Nanobody mutations at the surface of a germin-like protein

The target was a germin-like protein from land plants: MALLQYPPGTVNPPHTHPRGTELLFIIEGTLEVGLVDTTNKLFTNVLYKGDIFAFPKGLVHFQINNDKYQTVTALAAFSSSNAGLVRLPNTLFNSSAPISDEVLEISFGVSGDVVKALRAQFA

The starting binder was a nanobody: EVQLVESGGGLVQAGGSLRLSCVASGIIIKNAQIAWYRQPPGNERDWVATIYYKRIRYADSVKGRFTVSRDNAKNTLYLQMNSLEPEDTATYYCWDLENQIWGQGTLVTVSS

Predicted complex (target, then binder):
Amino acid sequence: MALLQYPPGTVNPPHTHPRGTELLFIIEGTLEVGLVDTTNKLFTNVLYKGDIFAFPKGLVHFQINNDKYQTVTALAAFSSSNAGLVRLPNTLFNSSAPISDEVLEISFGVSGDVVKALRAQFA
Amino acid sequence: EVQLVESGGGLVQAGGSLRLSCVASGIIIKNAQIAWYRQPPGNERDWVATIYYKRIRYADSVKGRFTVSRDNAKNTLYLQMNSLEPEDTATYYCWDLENQIWGQGTLVTVSS
């Protein structure tokens, strides 16, 4: 188990744990969570002290602390000692050898200027 | 190995200014969600400020007096503290959300 803190205004960006399910328990504060299933359906919930939420293995999810002042404290437990992590913004725009502009332009349906702007956030 | 190292703390008179540094290794400051916290003597850690890309937030007690900035080339986060008050006396920490780690802290003492 790990003790997590989410300072005011922070987001854990969309990510997956490829090899483990995550169980999140709120110790203090209020945390908004989201989960996208394999049919691209979004499930969101606002978690309060004492609430538990499960992030199934491999599914895209995120957490955000929208509070102005209060840090959220939570406990996380994983079904694996090696759950892994794929953080989607970093994988798409900051891989060690870059995914080509062409792949990203076609995949998102955007111009090269948009791809360059997104990529520049990581340079 | 991810590491955060704060520096720049010291003794300063009320009304003075001080700039703290948080040097990162093993993460890229440009991409990081980093917060400044402070722990006054004998008290709990209090949130001070958070930065993530262009999104910066401050605690009300420091708003207008403290400014967060970063130097991506030096992989360093700064906390500029102006108009310091004795109540700002604390050990100041930086905190990285992704890795859930603290720096070692740097002590700021504001004398009246």
């Amino acid at each position: 188990m790990a003790l997590l803190q989410y300072p005011p205004g922070t987001v854990n960006p969309p990510h997956t744990h490829p090899r483990g399910t995550e169980l999140l328990f709120i110790i203090e504060g209020t945390l908004e969570v989201g989960l996208v299933d394999t049919t691209n359906k979004l499930f969101t919930n606002v978690l309060y002290k004492g609430d538990i939420f499960a992030f199934p293995k491999g599914l895209v999810h995120f957490q955000i602390n929208n509070d102005k002042y209060q840090t959220v404290t939570a406990l996380a437990a994983f079904s694996s000692s090696n759950a892994g992590l794929v953080r989607l913004p970093n994988t798409l725009f900051n891989s060690s050898a870059p995914i080509s502009d062409e792949v990203l332009e076609i995949s998102f349906g955007v111009s090269g200027d948009v791809v360059k702007a997104l990529r520049a956030q990581f340079a | 190995e991810v590491q955060l190292v704060e520096s720049g703390g010291g003794l300063v008179q009320a009304g003075g200014s001080l700039r703290l540094s948080c040097v990162a290794s093993g993460i890229i400051i440009k991409n990081a969600q980093i917060a400044w916290y402070r722990q006054p003597p004998g008290n709990e850690r209090d949130w001070v400020a958070t930065i993530y890309y262009k999104r910066i937030r401050y605690a009300d007690s420091v708003k207008g007096r403290f400014t967060v900035s970063r130097d991506n080339a030096k992989n360093t986060l700064y906390l500029q503290m102006n108009s310091l008050e004795p109540e700002d006396t604390a050990t100041y920490y930086c905190w990285d959300l992704e890795n859930q780690i603290w720096g070692q802290g740097t002590l700021v003492t504001v004398s009246s």

Numbering runs sequentially along each chain, with no antibody scheme, and residues are the binder's unless assigned to the target. All structures and binding effects here were computed, not measured.

The site centred on target Leu4 to Val11, where strand segments flanked a loop containing Pro7 and Pro8. Target Tyr69, Thr71 and Arg87 also took part, as did the target's largely helical tail, Ala120 to Ala123. The nanobody met these with its framework and its three binding loops, CDR1 to CDR3. Each candidate was made from, and compared with, the incumbent, the best design so far.

Given asparagine 31 to isoleucine, glutamine 33 to alanine, threonine 50 to serine and leucine 97 to tyrosine, the binder was predicted to bind far worse. It could not be placed reliably on the target. Gln33 had lain against target Thr10 and hydrogen-bonded to the backbone of target Val11. Alanine lacks that reach and polarity, although any of the mutations could have been responsible.

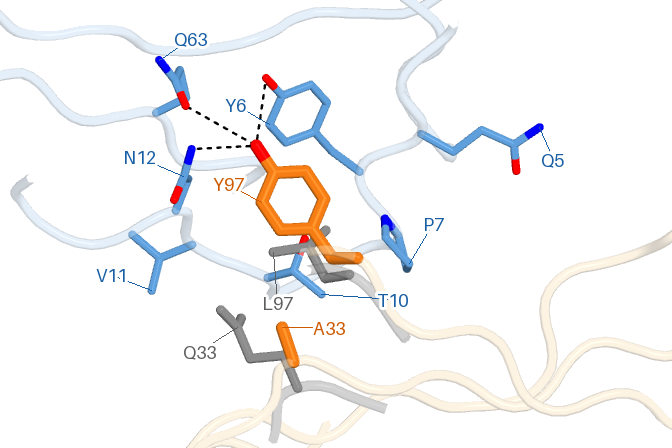
Leucine 97 to tyrosine and glutamine 33 to alanine near target Tyr6 and Val11, with old side chains gray, new ones orange and target residues blue. In every panel, a dashed line is a polar contact in that particular model; the text goes by what most predictions agree on, which may be fewer bonds.

When leucine 97 to methionine was introduced, the modelled complex was about as tight as before. The flexible CDR3 methionine kept leucine's contact with target Tyr6 and reached target Asn12, while Lys30 lost its hydrogen bond to target Ala123. The starting design remained the incumbent.

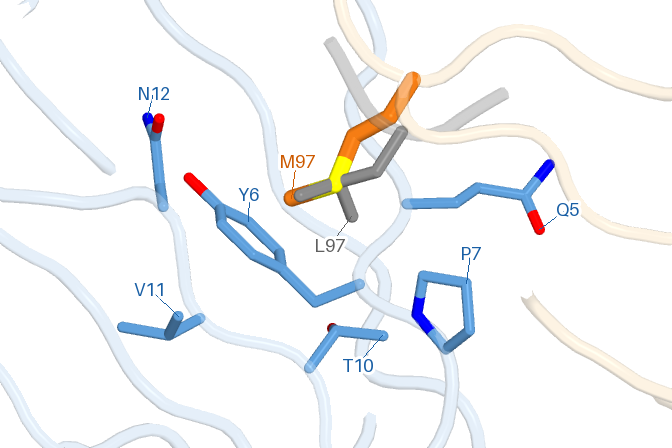
Leucine 97 to methionine beside target Tyr6 and Asn12.

Predicted affinity for the candidate with glutamine 33 to phenylalanine, threonine 50 to aspartate, tyrosine 53 to glycine and leucine 97 to tyrosine fell sharply. No dependable complex emerged. New rings at 33 and 97 may have crowded the target's strands, but neither was tested alone.

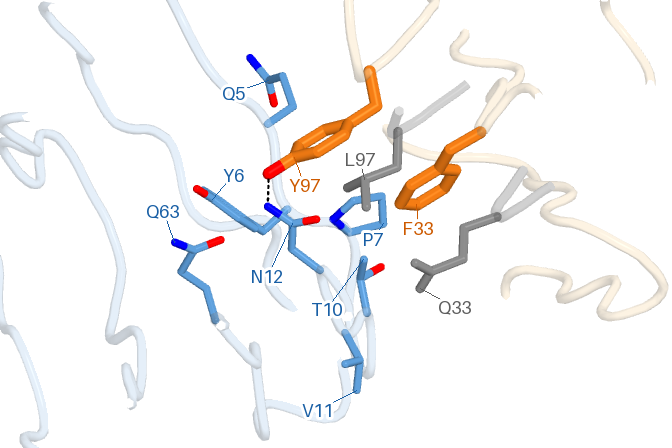
Leucine 97 to tyrosine and glutamine 33 to phenylalanine near target Tyr6 and Val11.

Computed binding after asparagine 31 to glutamine and tyrosine 52 to arginine was about the same. In CDR1, the longer Gln31 added a hydrogen bond to the backbone of target Phe122. In CDR2, Arg52 only grazed target Val11, where tyrosine had packed. Gains and losses may have cancelled, and neither mutation was kept.

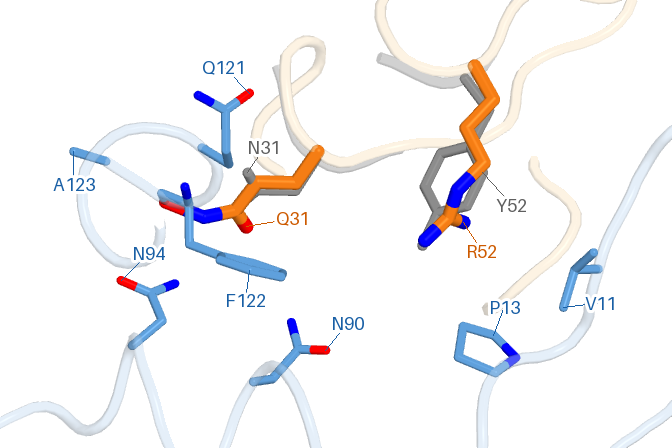
Asparagine 31 to glutamine and tyrosine 52 to arginine near target Phe122 and Val11.

Given lysine 30 to glycine, threonine 50 to asparagine, tyrosine 52 to lysine and glutamate 98 to proline, the binder was expected to bind much worse. The mutations removed the lysine that bonded to the target's tail and the glutamate that formed a salt bridge with target Arg87. Without a trustworthy structure, the cause stayed open.

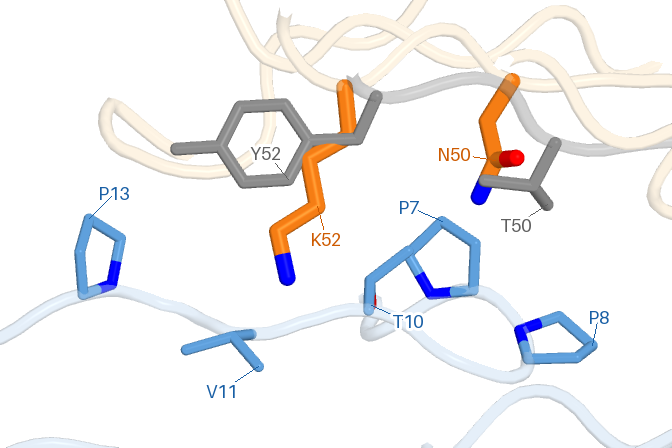
Threonine 50 to asparagine and tyrosine 52 to lysine near target Pro8 and Val11.

When asparagine 31 to glutamine was introduced alone, the predicted complex was essentially no tighter or weaker. Asparagine had rested on target Phe122, whereas glutamine merely brushed target Asn90, Asn94 and Phe122. Its earlier hydrogen bond evidently depended on context.

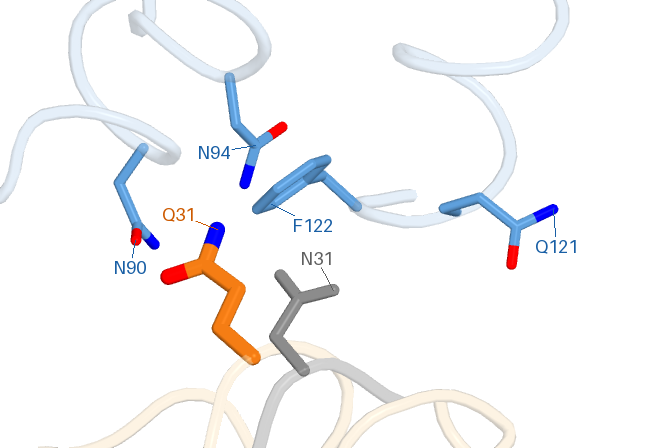
Asparagine 31 to glutamine near target Asn90, Asn94 and Phe122.

Predicted affinity for the threonine 50 to aspartate candidate went down. Thr50, in CDR2, had hydrogen-bonded to the backbone of target Pro8. Aspartate made no lasting contact, and Ala35 came away from target Pro7. A carboxylate cannot donate a hydrogen bond and is costly to remove from water, so it probably suited this proline loop poorly.

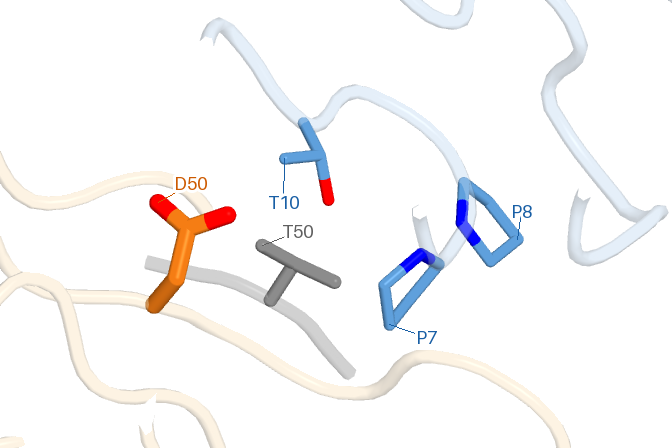
Threonine 50 to aspartate beside target Pro7 and Pro8.

Modelled binding after asparagine 31 to glutamine and leucine 97 to methionine was much the same. Met97 added contacts with target Thr10 and Asn12, but Gln31 left target Phe122, and Lys30 lost its bond to target Ala123. The incumbent stayed.

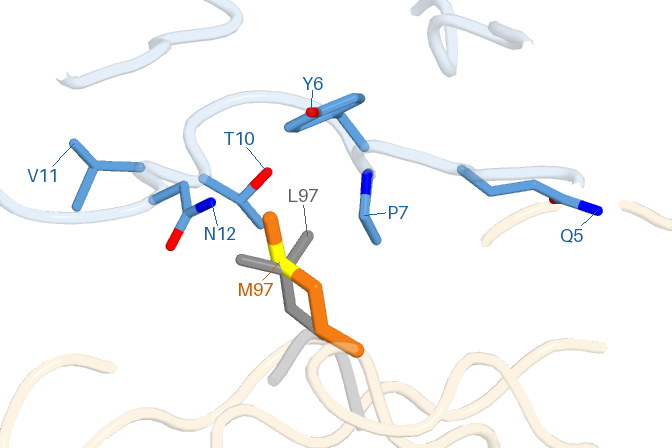
Leucine 97 to methionine beside target Tyr6, Thr10 and Asn12.

Given asparagine 31 to proline, threonine 50 to alanine, tyrosine 52 to asparagine and arginine 55 to lysine, the binder was predicted to bind about as well. Pro31 lay against target Gln121 and Phe122, and Asn52 took over from Arg55 in bonding to the backbone of target Gly9. Ala50 gave up the bond to target Pro8, suggesting that aspartate's trouble had been more its charge than the missing bond.

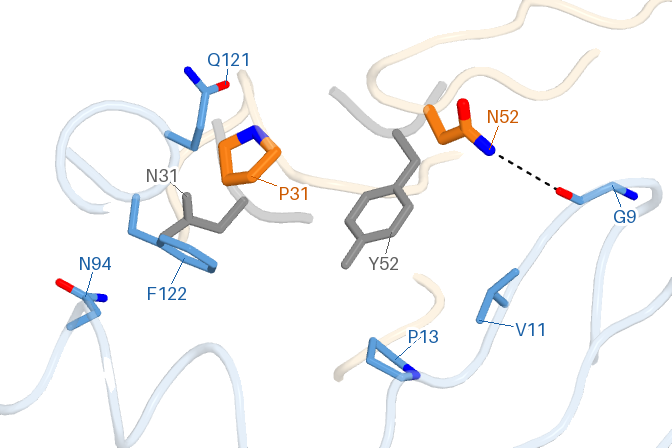
Asparagine 31 to proline and tyrosine 52 to asparagine near target Phe122 and Gly9.

When tyrosine 53 to proline and arginine 57 to tyrosine were introduced, the computed complex was about equally tight. Tyr57 covered target Gly9 as arginine had. Pro53 lost contact with target Gln121, but Asn31 gained a hydrogen bond to that residue's backbone, perhaps compensating.

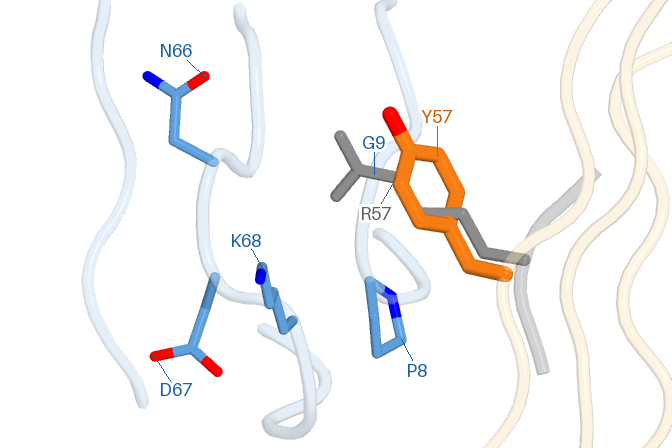
Arginine 57 to tyrosine near target Pro8 and Gly9.

Predicted affinity for the candidate with alanine 35 to glutamate and tyrosine 53 to lysine dropped steeply, and its position on the target was uncertain. Ala35 had sat against target Pro7, and Tyr53 against target Gln121. A larger, charged group facing the proline ring was a plausible cause, though not an isolated one.

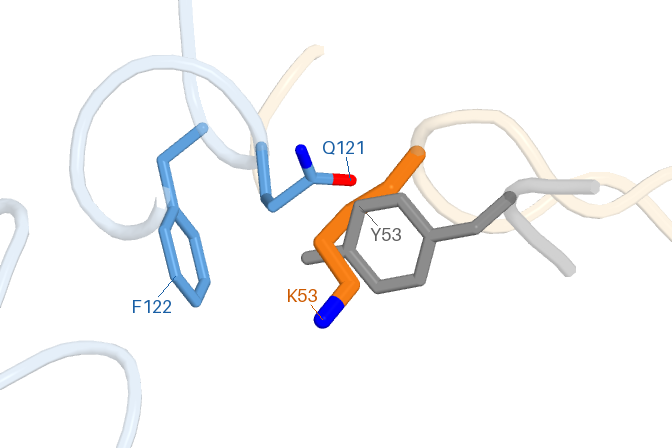
Tyrosine 53 to lysine near target Gln121 and Phe122.

Expected binding after arginine 57 to tyrosine and leucine 97 to aspartate was far weaker, with no convincing bound arrangement. Because Tyr57 had been tolerated earlier, suspicion fell on Asp97, which replaced the nonpolar contact on target Tyr6 with a short, charged side chain.

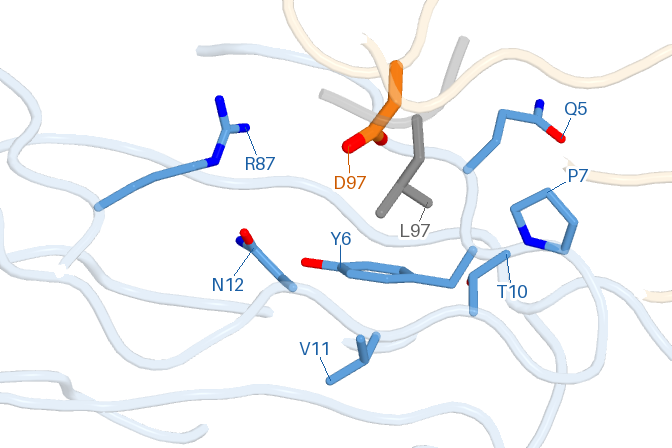
Leucine 97 to aspartate near target Tyr6 and Arg87.

Given lysine 30 to serine, tyrosine 52 to phenylalanine, arginine 57 to glycine and leucine 97 to glutamate, the binder was predicted to bind worse. Phe52 touched target Val11 and Pro13, and Glu97 exchanged target Tyr6 for a salt bridge with target Arg87. That apparently did not offset the losses, which included Lys30's bonds to the target's tail and Arg57's contact with target Gly9.

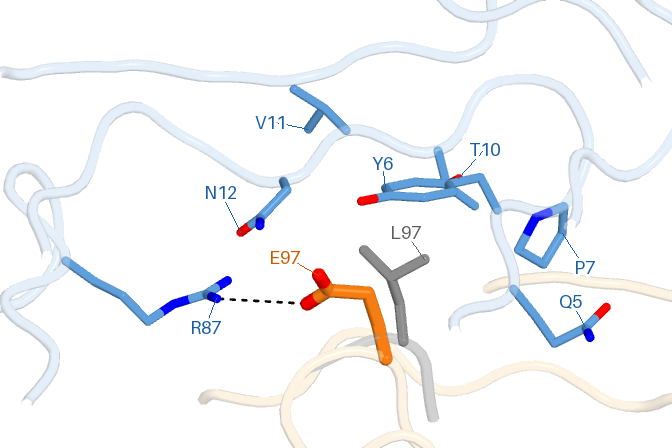
Leucine 97 to glutamate near target Tyr6 and Arg87.

When asparagine 31 to glutamine, tyrosine 52 to phenylalanine, arginine 57 to leucine and leucine 97 to methionine were introduced, the modelled complex was tighter. Gln31 bonded to the backbone of target Phe122, and Met97 spanned target Tyr6 and Thr10. Phe52 and Leu57 preserved contacts with target Val11 and Gly9 using less polar side chains. Gln31 with Met97 had been neutral, so the CDR2 mutations probably contributed. This candidate became the incumbent.

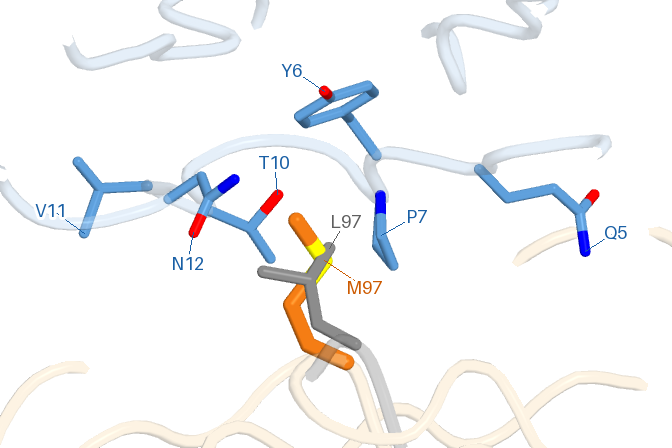
Leucine 97 to methionine beside target Tyr6 and Thr10.

Predicted affinity for the candidate with glutamine 31 to glutamate, phenylalanine 52 to tyrosine, tyrosine 53 to phenylalanine and arginine 55 to valine fell far below the new incumbent's. Both rings kept their partners, but Glu31 turned to target Asn94 and Val55 made no stable contact. Hydrogen bonds to the target backbone at Gly9, Phe122 and Ala123 disappeared, which may explain the fall.

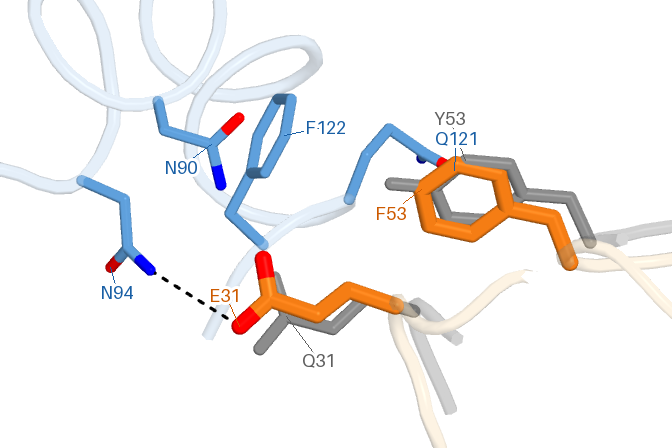
Glutamine 31 to glutamate and tyrosine 53 to phenylalanine near target Asn94, Gln121 and Phe122.

Computed binding after phenylalanine 52 to arginine was stronger, and the mutation was kept. Phenylalanine had rested on target Val11, whereas arginine lay against target Gly9 and bonded to its backbone, replacing Arg55 there. Glycine leaves its backbone accessible, which probably suited a long hydrogen-bond donor. Arg52 had made no such bond in the earlier, neutral candidate, so its benefit seemed to depend on its neighbours.

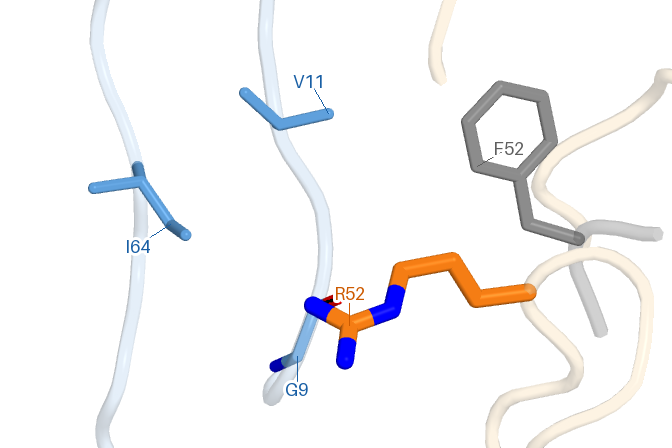
Phenylalanine 52 to arginine beside target Gly9 and Val11.

Given glutamine 31 to tyrosine, glutamine 33 to isoleucine, leucine 57 to threonine and glutamine 100 to phenylalanine, the binder was expected to bind far worse. Each glutamine had bonded to the target backbone, at the tail, Val11 and Gln5 respectively. Tyr31 and Phe100 offered only packing, while Ile33 and Thr57 scarcely reached the target. Hydrophobic bulk appeared a poor substitute for those bonds.

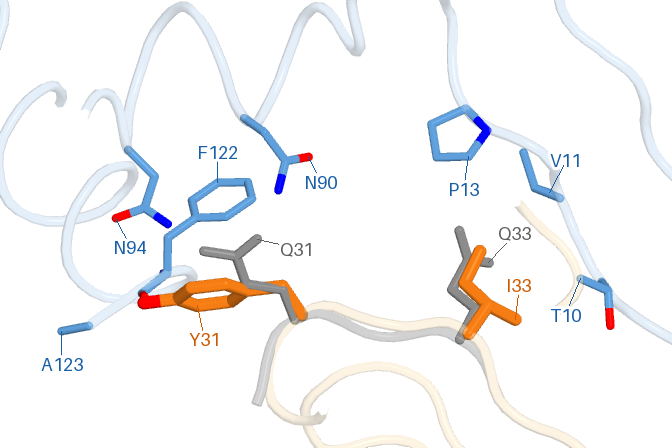
Glutamine 31 to tyrosine and glutamine 33 to isoleucine near target Val11, Asn94 and Phe122, with the old binder overlaid on the new pose.

When glutamine 33 to tryptophan, arginine 52 to tyrosine, methionine 97 to leucine and glutamate 98 to aspartate were introduced, the predicted complex was much weaker. The binder shifted, losing bonds to the target backbone at Gly9, Val11 and Ala120, and Leu97 retained little of methionine's packing. Asp98 formed a salt bridge with target Arg87, but the wider disruption presumably outweighed it.

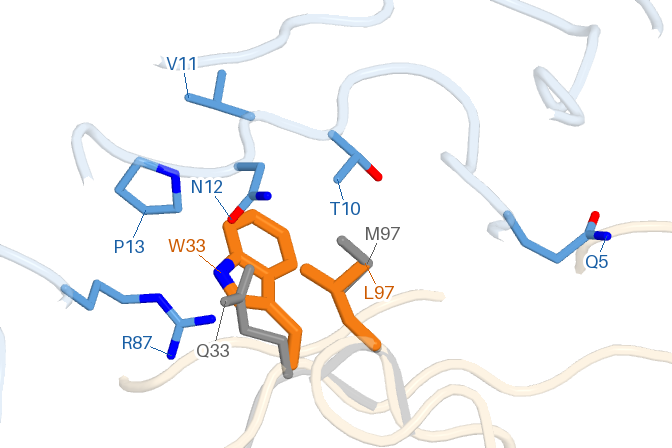
Glutamine 33 to tryptophan and methionine 97 to leucine near target Thr10, Val11 and Asn12, with the old binder overlaid on the new pose.

Predicted affinity for the candidate with isoleucine 28 to asparagine and arginine 55 to proline went up, and both mutations were kept. In CDR1, isoleucine had only skimmed target Phe122 and Ala123, whereas asparagine's amide bonded to their backbones. Asn99 also gained a bond to target Arg87. Position 55 had no persistent contact before or after, so Asn28 was the likelier contributor, although proline may have stiffened CDR2.

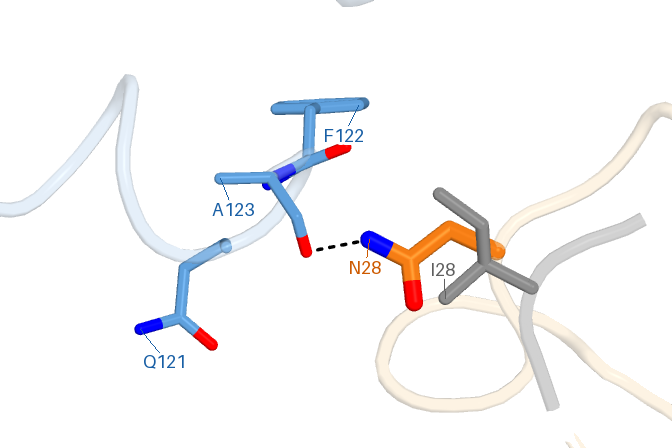
Isoleucine 28 to asparagine beside target Phe122 and Ala123.

That candidate was the best overall and was predicted to bind far better than the start, with a confidently modelled interface. Its new residues were Asn28, Gln31, Arg52, Pro55, Leu57 and Met97.

Its sequence was: EVQLVESGGGLVQAGGSLRLSCVASGINIKQAQIAWYRQPPGNERDWVATIRYKPILYADSVKGRFTVSRDNAKNTLYLQMNSLEPEDTATYYCWDMENQIWGQGTLVTVSS

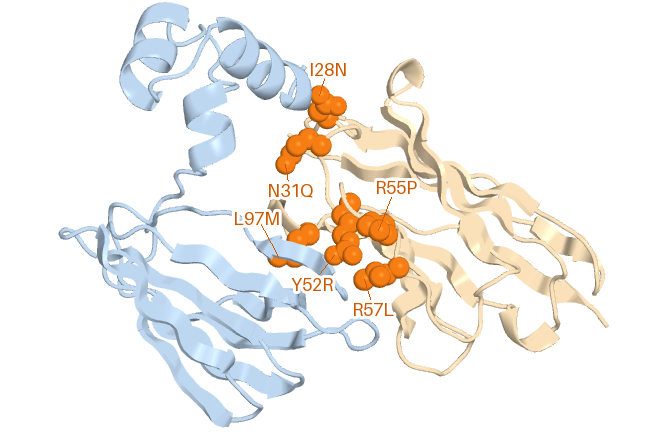
The whole final complex, with the target pale blue, the binder pale orange and side chains that differ from the start as orange spheres.

Overall, the predictions favored polar side chains able to hydrogen-bond to the target's backbone. Asn28 and Lys30 held the target's tail, with Gln31 packed alongside, while Gln33, Thr50, Arg52 and Gln100 bonded to target Val11, Pro8, Gly9 and Gln5 respectively. They also favored uncharged packing around the target's proline loop, from small Ala35, aliphatic Leu57 and flexible Met97. The aromatic Tyr37, Trp47 and Trp95 lined that loop too, but were never varied. Glu98 and Asn99 supplied polar partners for target Arg87.

The predictions argued against an acid at 50 and, less directly, at 35 or 97. Replacing Gln33 or placing tyrosine at 97 always accompanied large predicted losses, though only alongside other mutations. Designs that gained a salt bridge while giving up packing and bonds to the target backbone were also disfavored.